# Mutating a nanobody against a transposase DDE domain-containing protein

The starting design is a nanobody (VHH) that lies against a loop and nearby helices of its target, an IS204/IS1001/IS1096/IS1165 transposase DDE domain-containing protein. Structures and binding outcomes here are all predictions, with no measured affinities behind them. Residues are numbered sequentially along each chain, not by an antibody scheme.

Target sequence, possibly a single domain: MKYREFVKWCNERACDGCWGMLEAMICIWVLEEVRKAPFWRREKVWREQYENDVVNQIVEPTNQKIKELCGMRNGGKR

Starting nanobody: QVQLVESGGGLVQAGGSLRLSCTASGYSISSFIVAWYRQAPGKERELVAAISDEGIIDYADSVKGRFTISRDNTKNTVSLQMDSLKPEDTAVYYCNADDVSSSSPRGAEFWGQGTQVTVSS

Modelled complex:
């Protein structure tokens, strides 16, 4: 997952509110930490320091919860 | 596979000019953030100039006003125009590219082999 994709993902979650409060606080902190780097280092900083943990512990589980919620809504429709 | 090729290095007298070029083969450079680094003997590699895919530019303080980075996506090239060269600019210059596109099939960061720039007094 590229850093720019993570930024876009975070904006989507901020707009739809489909993340936990702790996950939101961690993601916002990571965005701020990566932004401390110059623009030409941000993908590298993200990839080396944050990507694996954030994707595995936050992005993937959140996406799975969103998928389950949509399935429950669709299954409840007439 | 992406290959970065630097060209335009050489020997030049102080006050002279050189134009370095970085060309990517195999992929469009339009989705890359491209930076020039340099490394003089006994020193750490340092940023010289960087240009984003959107055209945002940054320079090291030591080269501001003398060096100009530019991008030409139709030629798949990023260039570094170096004017008013000084002996302290002597180094191996490296092109670095980091792909920011989600559609990139291979790797994220690429380095050229480097080109020598030597500025004589």
């Amino acid at each position: 997952m590229k850093y720019r994709e993570f930024v876009k993902w975070c904006n989507e979650r901020a707009c739809d509110g489909c993340w936990g409060m702790l996950e939101a606080m961690i993601c916002i902190w990571v965005l701020e930490e990566v932004r401390k780097a110059p623009f030409w280092r941000r993908e590298k900083v993200w990839r080396e320091q944050y990507e694996n943990d954030v994707v595995n512990q936050i992005v993937e589980p959140t996406n799975q919860k969103i998928k389950e919620l949509c399935g429950m809504r669709n299954g409840g429709k007439r | 596979q992406v290959q970065l090729v630097e060209s335009g290095g050489g020997l030049v007298q102080a006050g002279g000019s050189l134009r370095l070029s970085c060309t990517a083969s195999g992929y469009s450079i339009s989705s890359f953030i491209v930076a020039w680094y340099r490394q003089a003997p006994g020193k750490e590699r340092e940023l010289v100039a960087a240009i984003s895919d959107e055209g945002i530019i940054d320079y090291a303080d030591s080269v501001k006003g003398r060096f100009t980075i530019s991008r030409d996506n139709t030629k798949n090239t990023v260039s570094l125009q170096m004017d008013s060269l000084k002996p302290e600019d002597t180094a191996v210059y490296y092109c670095n590219a980091d792909d920011v596109s989600s559609s990139s099939p291979r790797g994220a960061e690429f380095w050229g082999q480097g080109t020598q720039v030597t500025v004589s007094s």

The target's loop presents Phe39 and Trp40. The nanobody's Ile33 (CDR1) and Ala50 (CDR2) touch both, Ser52, Ile56 and Asp58 (CDR2) meet Phe39, and framework Tyr37 and Leu47 meet Trp40.

The nanobody's Asp53, Asp98 and Glu109 form salt bridges with the target's helical Arg4, Arg47 and Lys44, respectively. In CDR3, Asp99 makes a backbone hydrogen bond to target Lys2, Val100 rests against target Arg4 and Glu43, and Ser102 against target Glu5. Each trial is compared with the baseline, the best design so far.

## Trial 1: I57M

I57M ranks about level with the baseline and is not kept. This CDR2 position only grazes target Phe39 with either hydrophobic side chain, so the swap probably matters little.

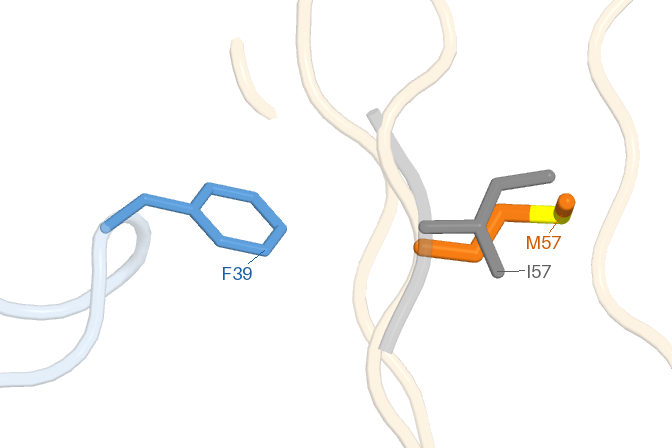
I57M near target Phe39, with the old side chain gray, the new one orange and target residues blue. The close-ups each come from a single predicted structure, whose polar contacts are dashed; the description keeps to bonds found in a majority of the models.

## Trial 2: I33L+D99G+S101Q+G107R

I33L+D99G+S101Q+G107R ranks far lower, and no reliable pose emerges. The mutations alter Ile33, which lies against target Phe39 and Trp40, and Asp99, which hydrogen-bonds to target Lys2. Ser101 and Gly107 only brush that lysine. No single mutation can be blamed.

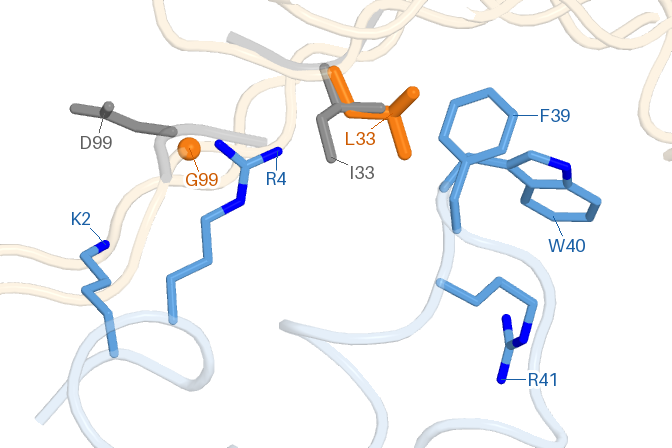
I33L and D99G laid onto the earlier pose, with target Lys2, Arg4, Phe39, Trp40 and Arg41.

## Trial 3: D58M

D58M is predicted to impair binding. Asp58 sits against target Phe39, and methionine might seem a natural partner for that ring. Yet the variant has no dependable pose, suggesting that hydrophobicity alone is not enough here.

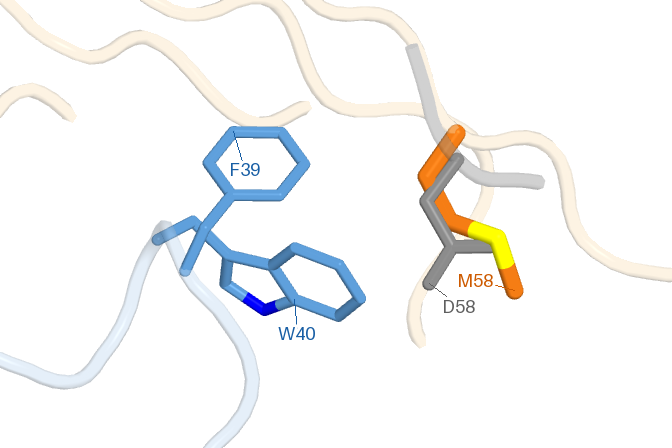
D58M beside target Phe39 and Trp40.

## Trial 4: D58K

With D58K, predicted binding is stronger. Lysine reaches both Phe39 and Trp40 on the target, where aspartate met only Phe39. Meanwhile, the nanobody's Tyr37 trades its packing against Trp40 for a hydrogen bond to it. Aromatic faces are electron-rich, so a cationic tip plausibly suits them better than a carboxylate. Lys58 enters the baseline.

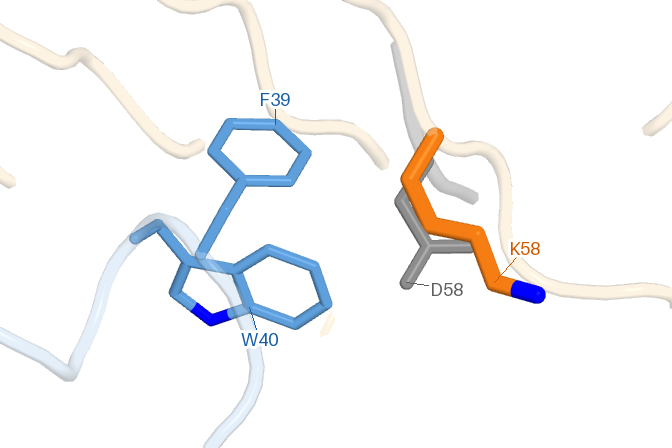
D58K with target Phe39 and Trp40.

## Trial 5: S103G

S103G ranks much lower, leaving the nanobody without a convincing placement. Ser103 in CDR3 has no consistent contact with the target, so the contacts do not explain this result.

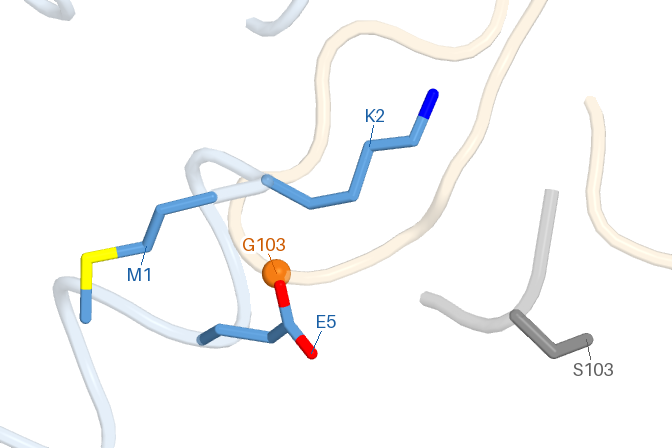
S103G laid onto the earlier pose, with target Met1, Lys2 and Glu5.

## Trial 6: D99E

Predicted binding is far weaker with D99E, and the pose becomes uncertain. Glutamate keeps the charge and adds just one methylene. Since the hydrogen bond from Asp99 to target Lys2 involves backbone, aspartate may matter through the local shape it supports.

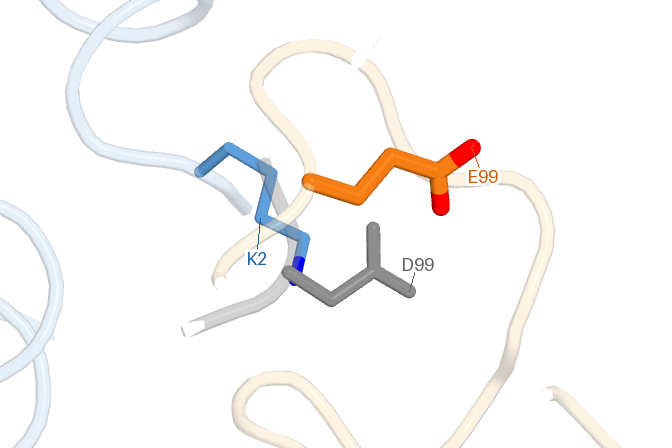
D99E beside target Lys2.

## Trial 7: D99M

D99M also ranks far below the baseline, without a reliable pose. Methionine is longer than aspartate and uncharged, and may likewise fail to hold CDR3 in position for the bond to target Lys2.

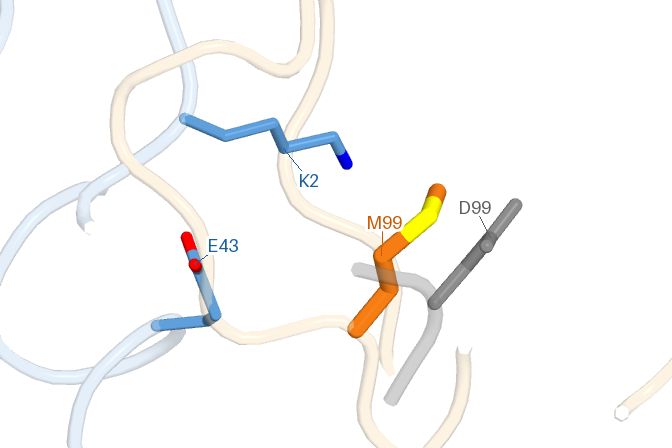
D99M laid onto the earlier pose, with target Lys2 and Glu43.

## Trial 8: I33L+D98S+S102D+S104T

I33L+D98S+S102D+S104T is predicted to impair binding severely, and yields no trustworthy pose. Besides reshaping Ile33 at the aromatic pair, it removes the charge that Asp98 offers target Arg47 and puts an acid where Ser102 meets target Glu5. Ser104 only skims target Lys2. Lost attraction and new repulsion are both plausible, but cannot be separated.

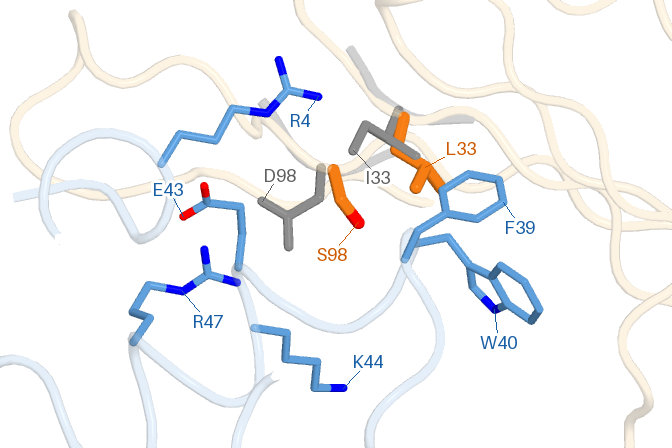
I33L and D98S laid onto the earlier pose, with target Arg4, Phe39, Trp40, Glu43, Lys44 and Arg47.

## Trial 9: D99Y

D99Y ranks far lower, again with no clear placement. Acidic, hydrophobic and aromatic replacements have now all fared badly, suggesting that the contact with target Lys2 depends on aspartate's compact, polar side chain.

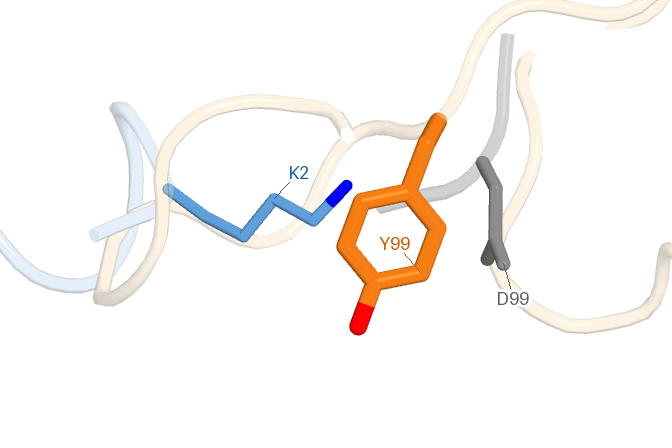
D99Y laid onto the earlier pose, with target Lys2.

## Trial 10: E109K

E109K makes predicted binding much weaker and the pose unreliable. Glu109 in CDR3 lies against target Lys44 and forms a salt bridge with it. Reversing the charge probably turns attraction into repulsion along this basic face of the helix.

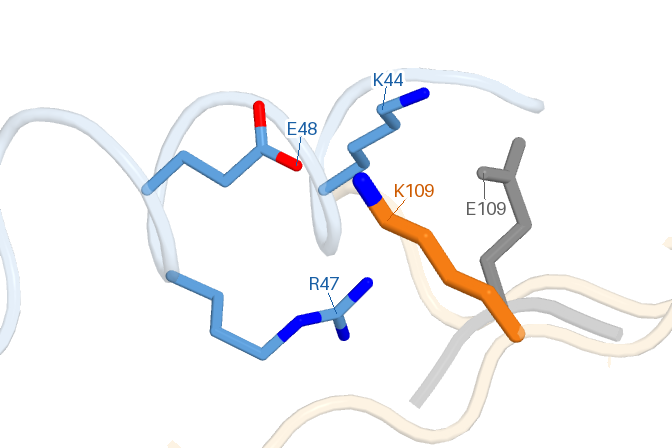
E109K laid onto the earlier pose, with target Lys44, Arg47 and Glu48.

## Trial 11: I33F

I33F ranks far lower, and the model cannot place the nanobody with confidence. Ile33 already fits against target Phe39 and Trp40. Aromatic rings often pack well together, but there may be no room for another here.

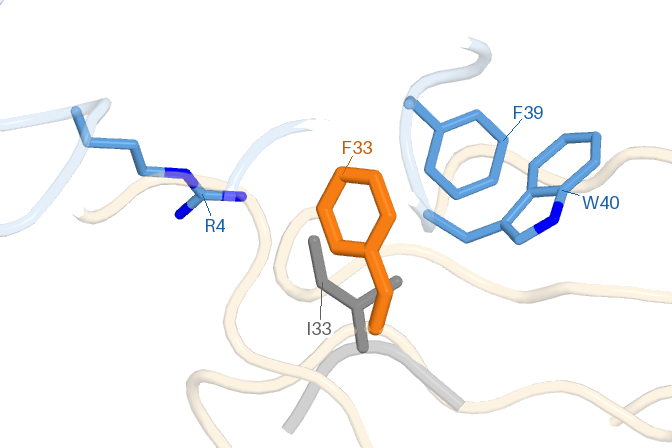
I33F laid onto the earlier pose, with target Arg4, Phe39 and Trp40.

## Trial 12: A35N+D98Y+S101L+S102G

Predicted binding is far weaker for A35N+D98Y+S101L+S102G, which lacks a credible pose. A larger, polar residue replaces Ala35 of CDR1 against target Trp40, and tyrosine cannot make Asp98's salt bridge with target Arg47. Ser102's contact with target Glu5 and Ser101's marginal one with Lys2 are also at stake, so the cause stays open.

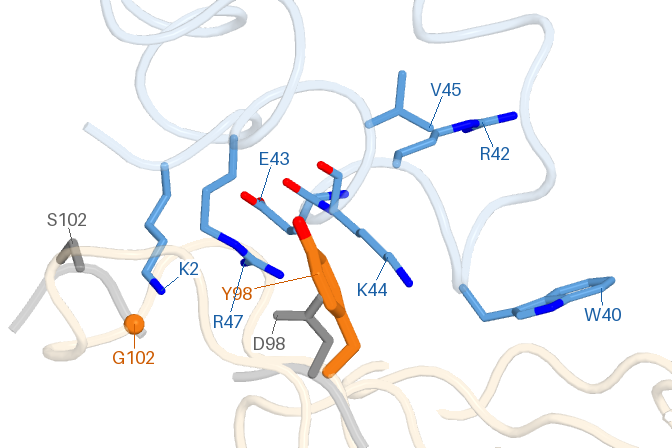
D98Y and S102G laid onto the earlier pose, with target Lys2, Trp40, Arg42, Glu43, Lys44, Val45 and Arg47.

## Trial 13: K58H

K58H is predicted to improve binding. Histidine keeps contact with target Phe39 and Trp40, and its flat, polar ring may fit them better than a flexible lysine. Elsewhere, the nanobody's Val100 gains packing against target Glu43, while Tyr37 loses its hydrogen bond to Trp40. His58 joins the baseline.

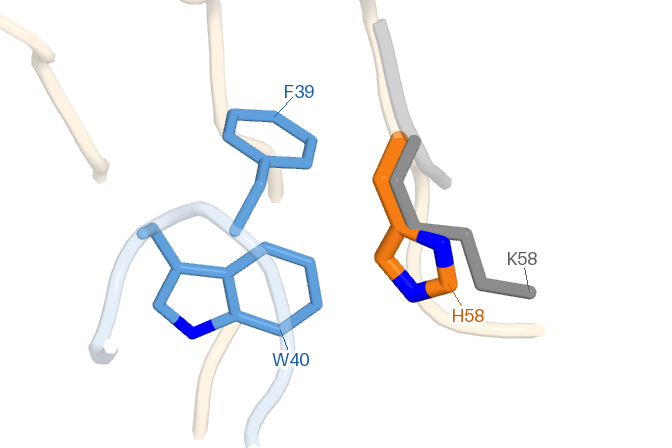
K58H against target Phe39 and Trp40.

## Trial 14: I33T+I56T+H58N+A108S

I33T+I56T+H58N+A108S ranks lower, although its contacts look sound. Thr33 and Asn58 still meet both target aromatics, and Thr56 still meets Phe39. Ser108 even packs against and hydrogen-bonds to target Arg47, which alanine hardly reached. Smaller, polar side chains may cover the rings less well, though no one mutation is isolated.

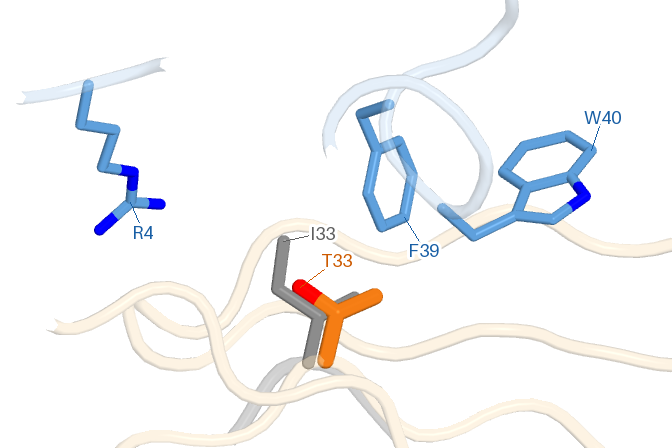
I33T with target Arg4, Phe39 and Trp40.

## Trial 15: I51V+D98G+S103R+A108Y

I51V+D98G+S103R+A108Y is predicted to impair binding sharply, and no firm pose remains. Ile51 in CDR2 and Ala108 in CDR3 are marginal contacts, and Ser103 makes no lasting one. Losing Asp98's salt bridge with target Arg47 is the obvious suspect, but Asp98 is never mutated alone, and the bulky newcomers could contribute.

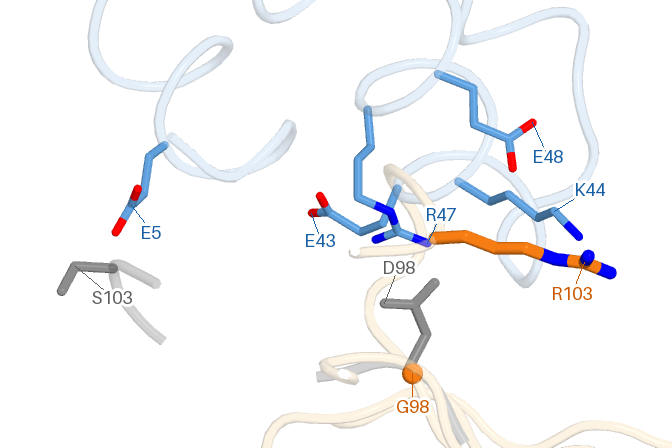
S103R and D98G laid onto the earlier pose, with target Glu5, Glu43, Lys44, Arg47 and Glu48.

## Trial 16: I33V+S101G+P105R+E109D

I33V+S101G+P105R+E109D ranks higher. Asp109 keeps glutamate's packing and salt bridge with target Lys44 and adds a bridge to Arg47, while the nanobody's Asp98 gains contact with target Glu43. Val33 still touches both aromatics. Gly101 and Arg105 graze target Lys2, where their predecessors had no steady contact. The shorter acid may sit better between the two basic residues, but the credit belongs to the set, and all four mutations are carried forward.

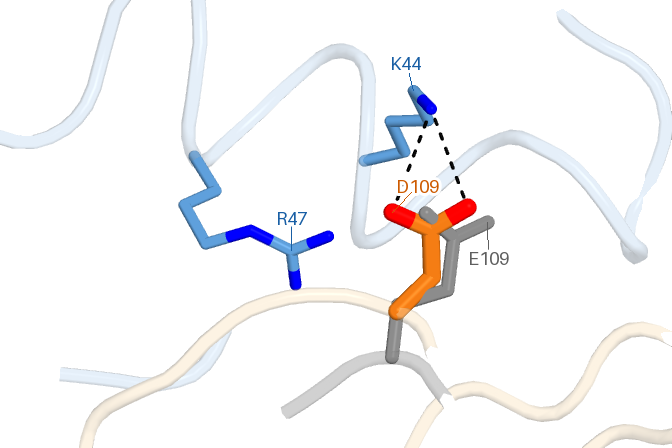
E109D with target Lys44 and Arg47.

## Trial 17: S103G

On this baseline, S103G leaves predicted binding essentially unchanged and is not kept. Gly103 makes a backbone hydrogen bond to target Glu5, which serine lacked, with no evident benefit. The same mutation was very costly in trial 5, so its effect appears to depend on the surrounding sequence.

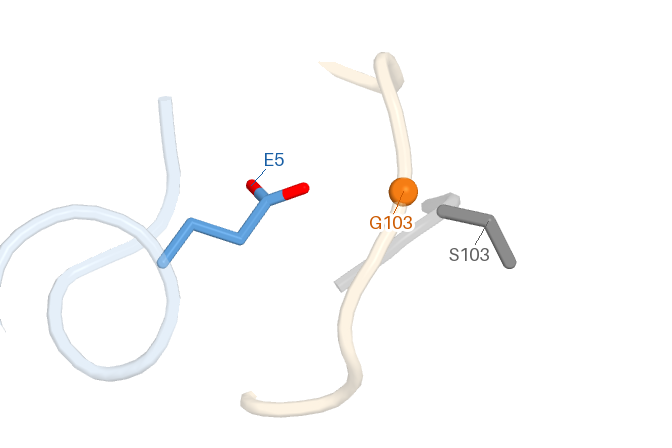
S103G beside target Glu5.

## Trial 18: G107L

G107L ranks far lower. Gly107 only brushes target Arg47, and leucine only brushes Lys2. The losses lie elsewhere: the nanobody's Asp109 gives up its bridge to target Arg47, and Asp98 its packing against Glu43. Glycine may permit a CDR3 shape that positions both acids.

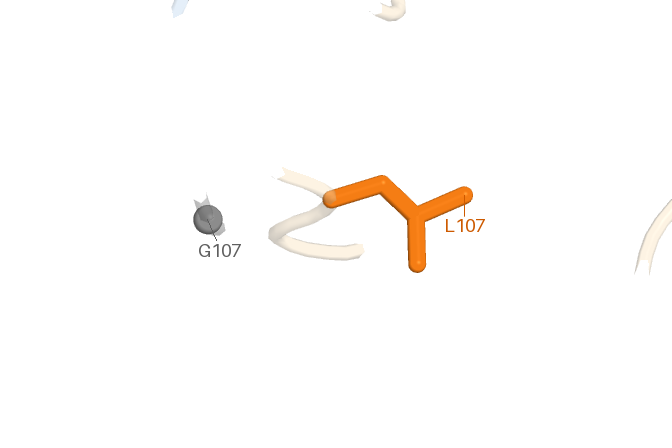
G107L, with the old binder laid onto the new pose and no target residue close enough to draw.

## The final design

The best design comes from trial 16 and carries I33V+D58H+S101G+P105R+E109D. It ranks far higher than the start, and its predicted interface is moderately confident.

Final nanobody: QVQLVESGGGLVQAGGSLRLSCTASGYSISSFVVAWYRQAPGKERELVAAISDEGIIHYADSVKGRFTISRDNTKNTVSLQMDSLKPEDTAVYYCNADDVGSSSRRGADFWGQGTQVTVSS

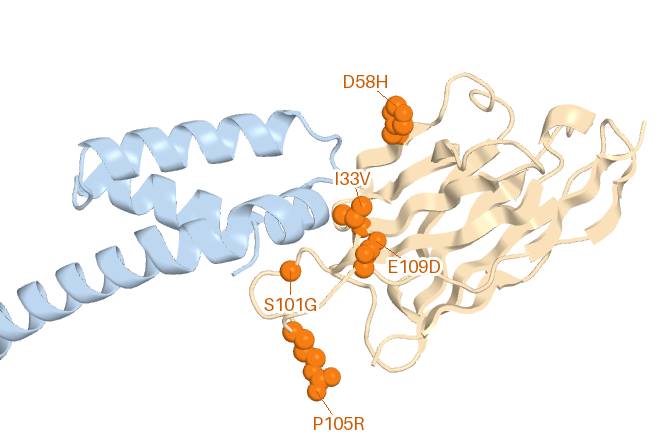
The final complex, with the target pale blue, the nanobody pale orange and side chains that differ from the start as orange spheres.

## What this target wants from a binder

The predictions favor a close-fitting surface around target Phe39 and Trp40, supplied by the nanobody's Val33, Leu47, Ala50, Ser52, Ile56 and His58. Position 33 accommodates valine or isoleucine. At 58, histidine ranks highest, followed by lysine.

They also favor acids facing the target's basic residues: Asp53 at Arg4, Asp98 at Arg47, and Asp109 at Lys44 and Arg47. Asp99 holds the backbone bond to target Lys2, while Val100 provides a small hydrophobic contact with Arg4 and Glu43.

The predictions argue against phenylalanine at 33, methionine at 58, replacing Asp99, a positive charge at 109 and bulk at Gly107. Every variant lacking Asp98 also ranks far lower, though always with other mutations present. Even CDR3 residues that scarcely reach the target deserve care, since they may shape the loop that presents these acids.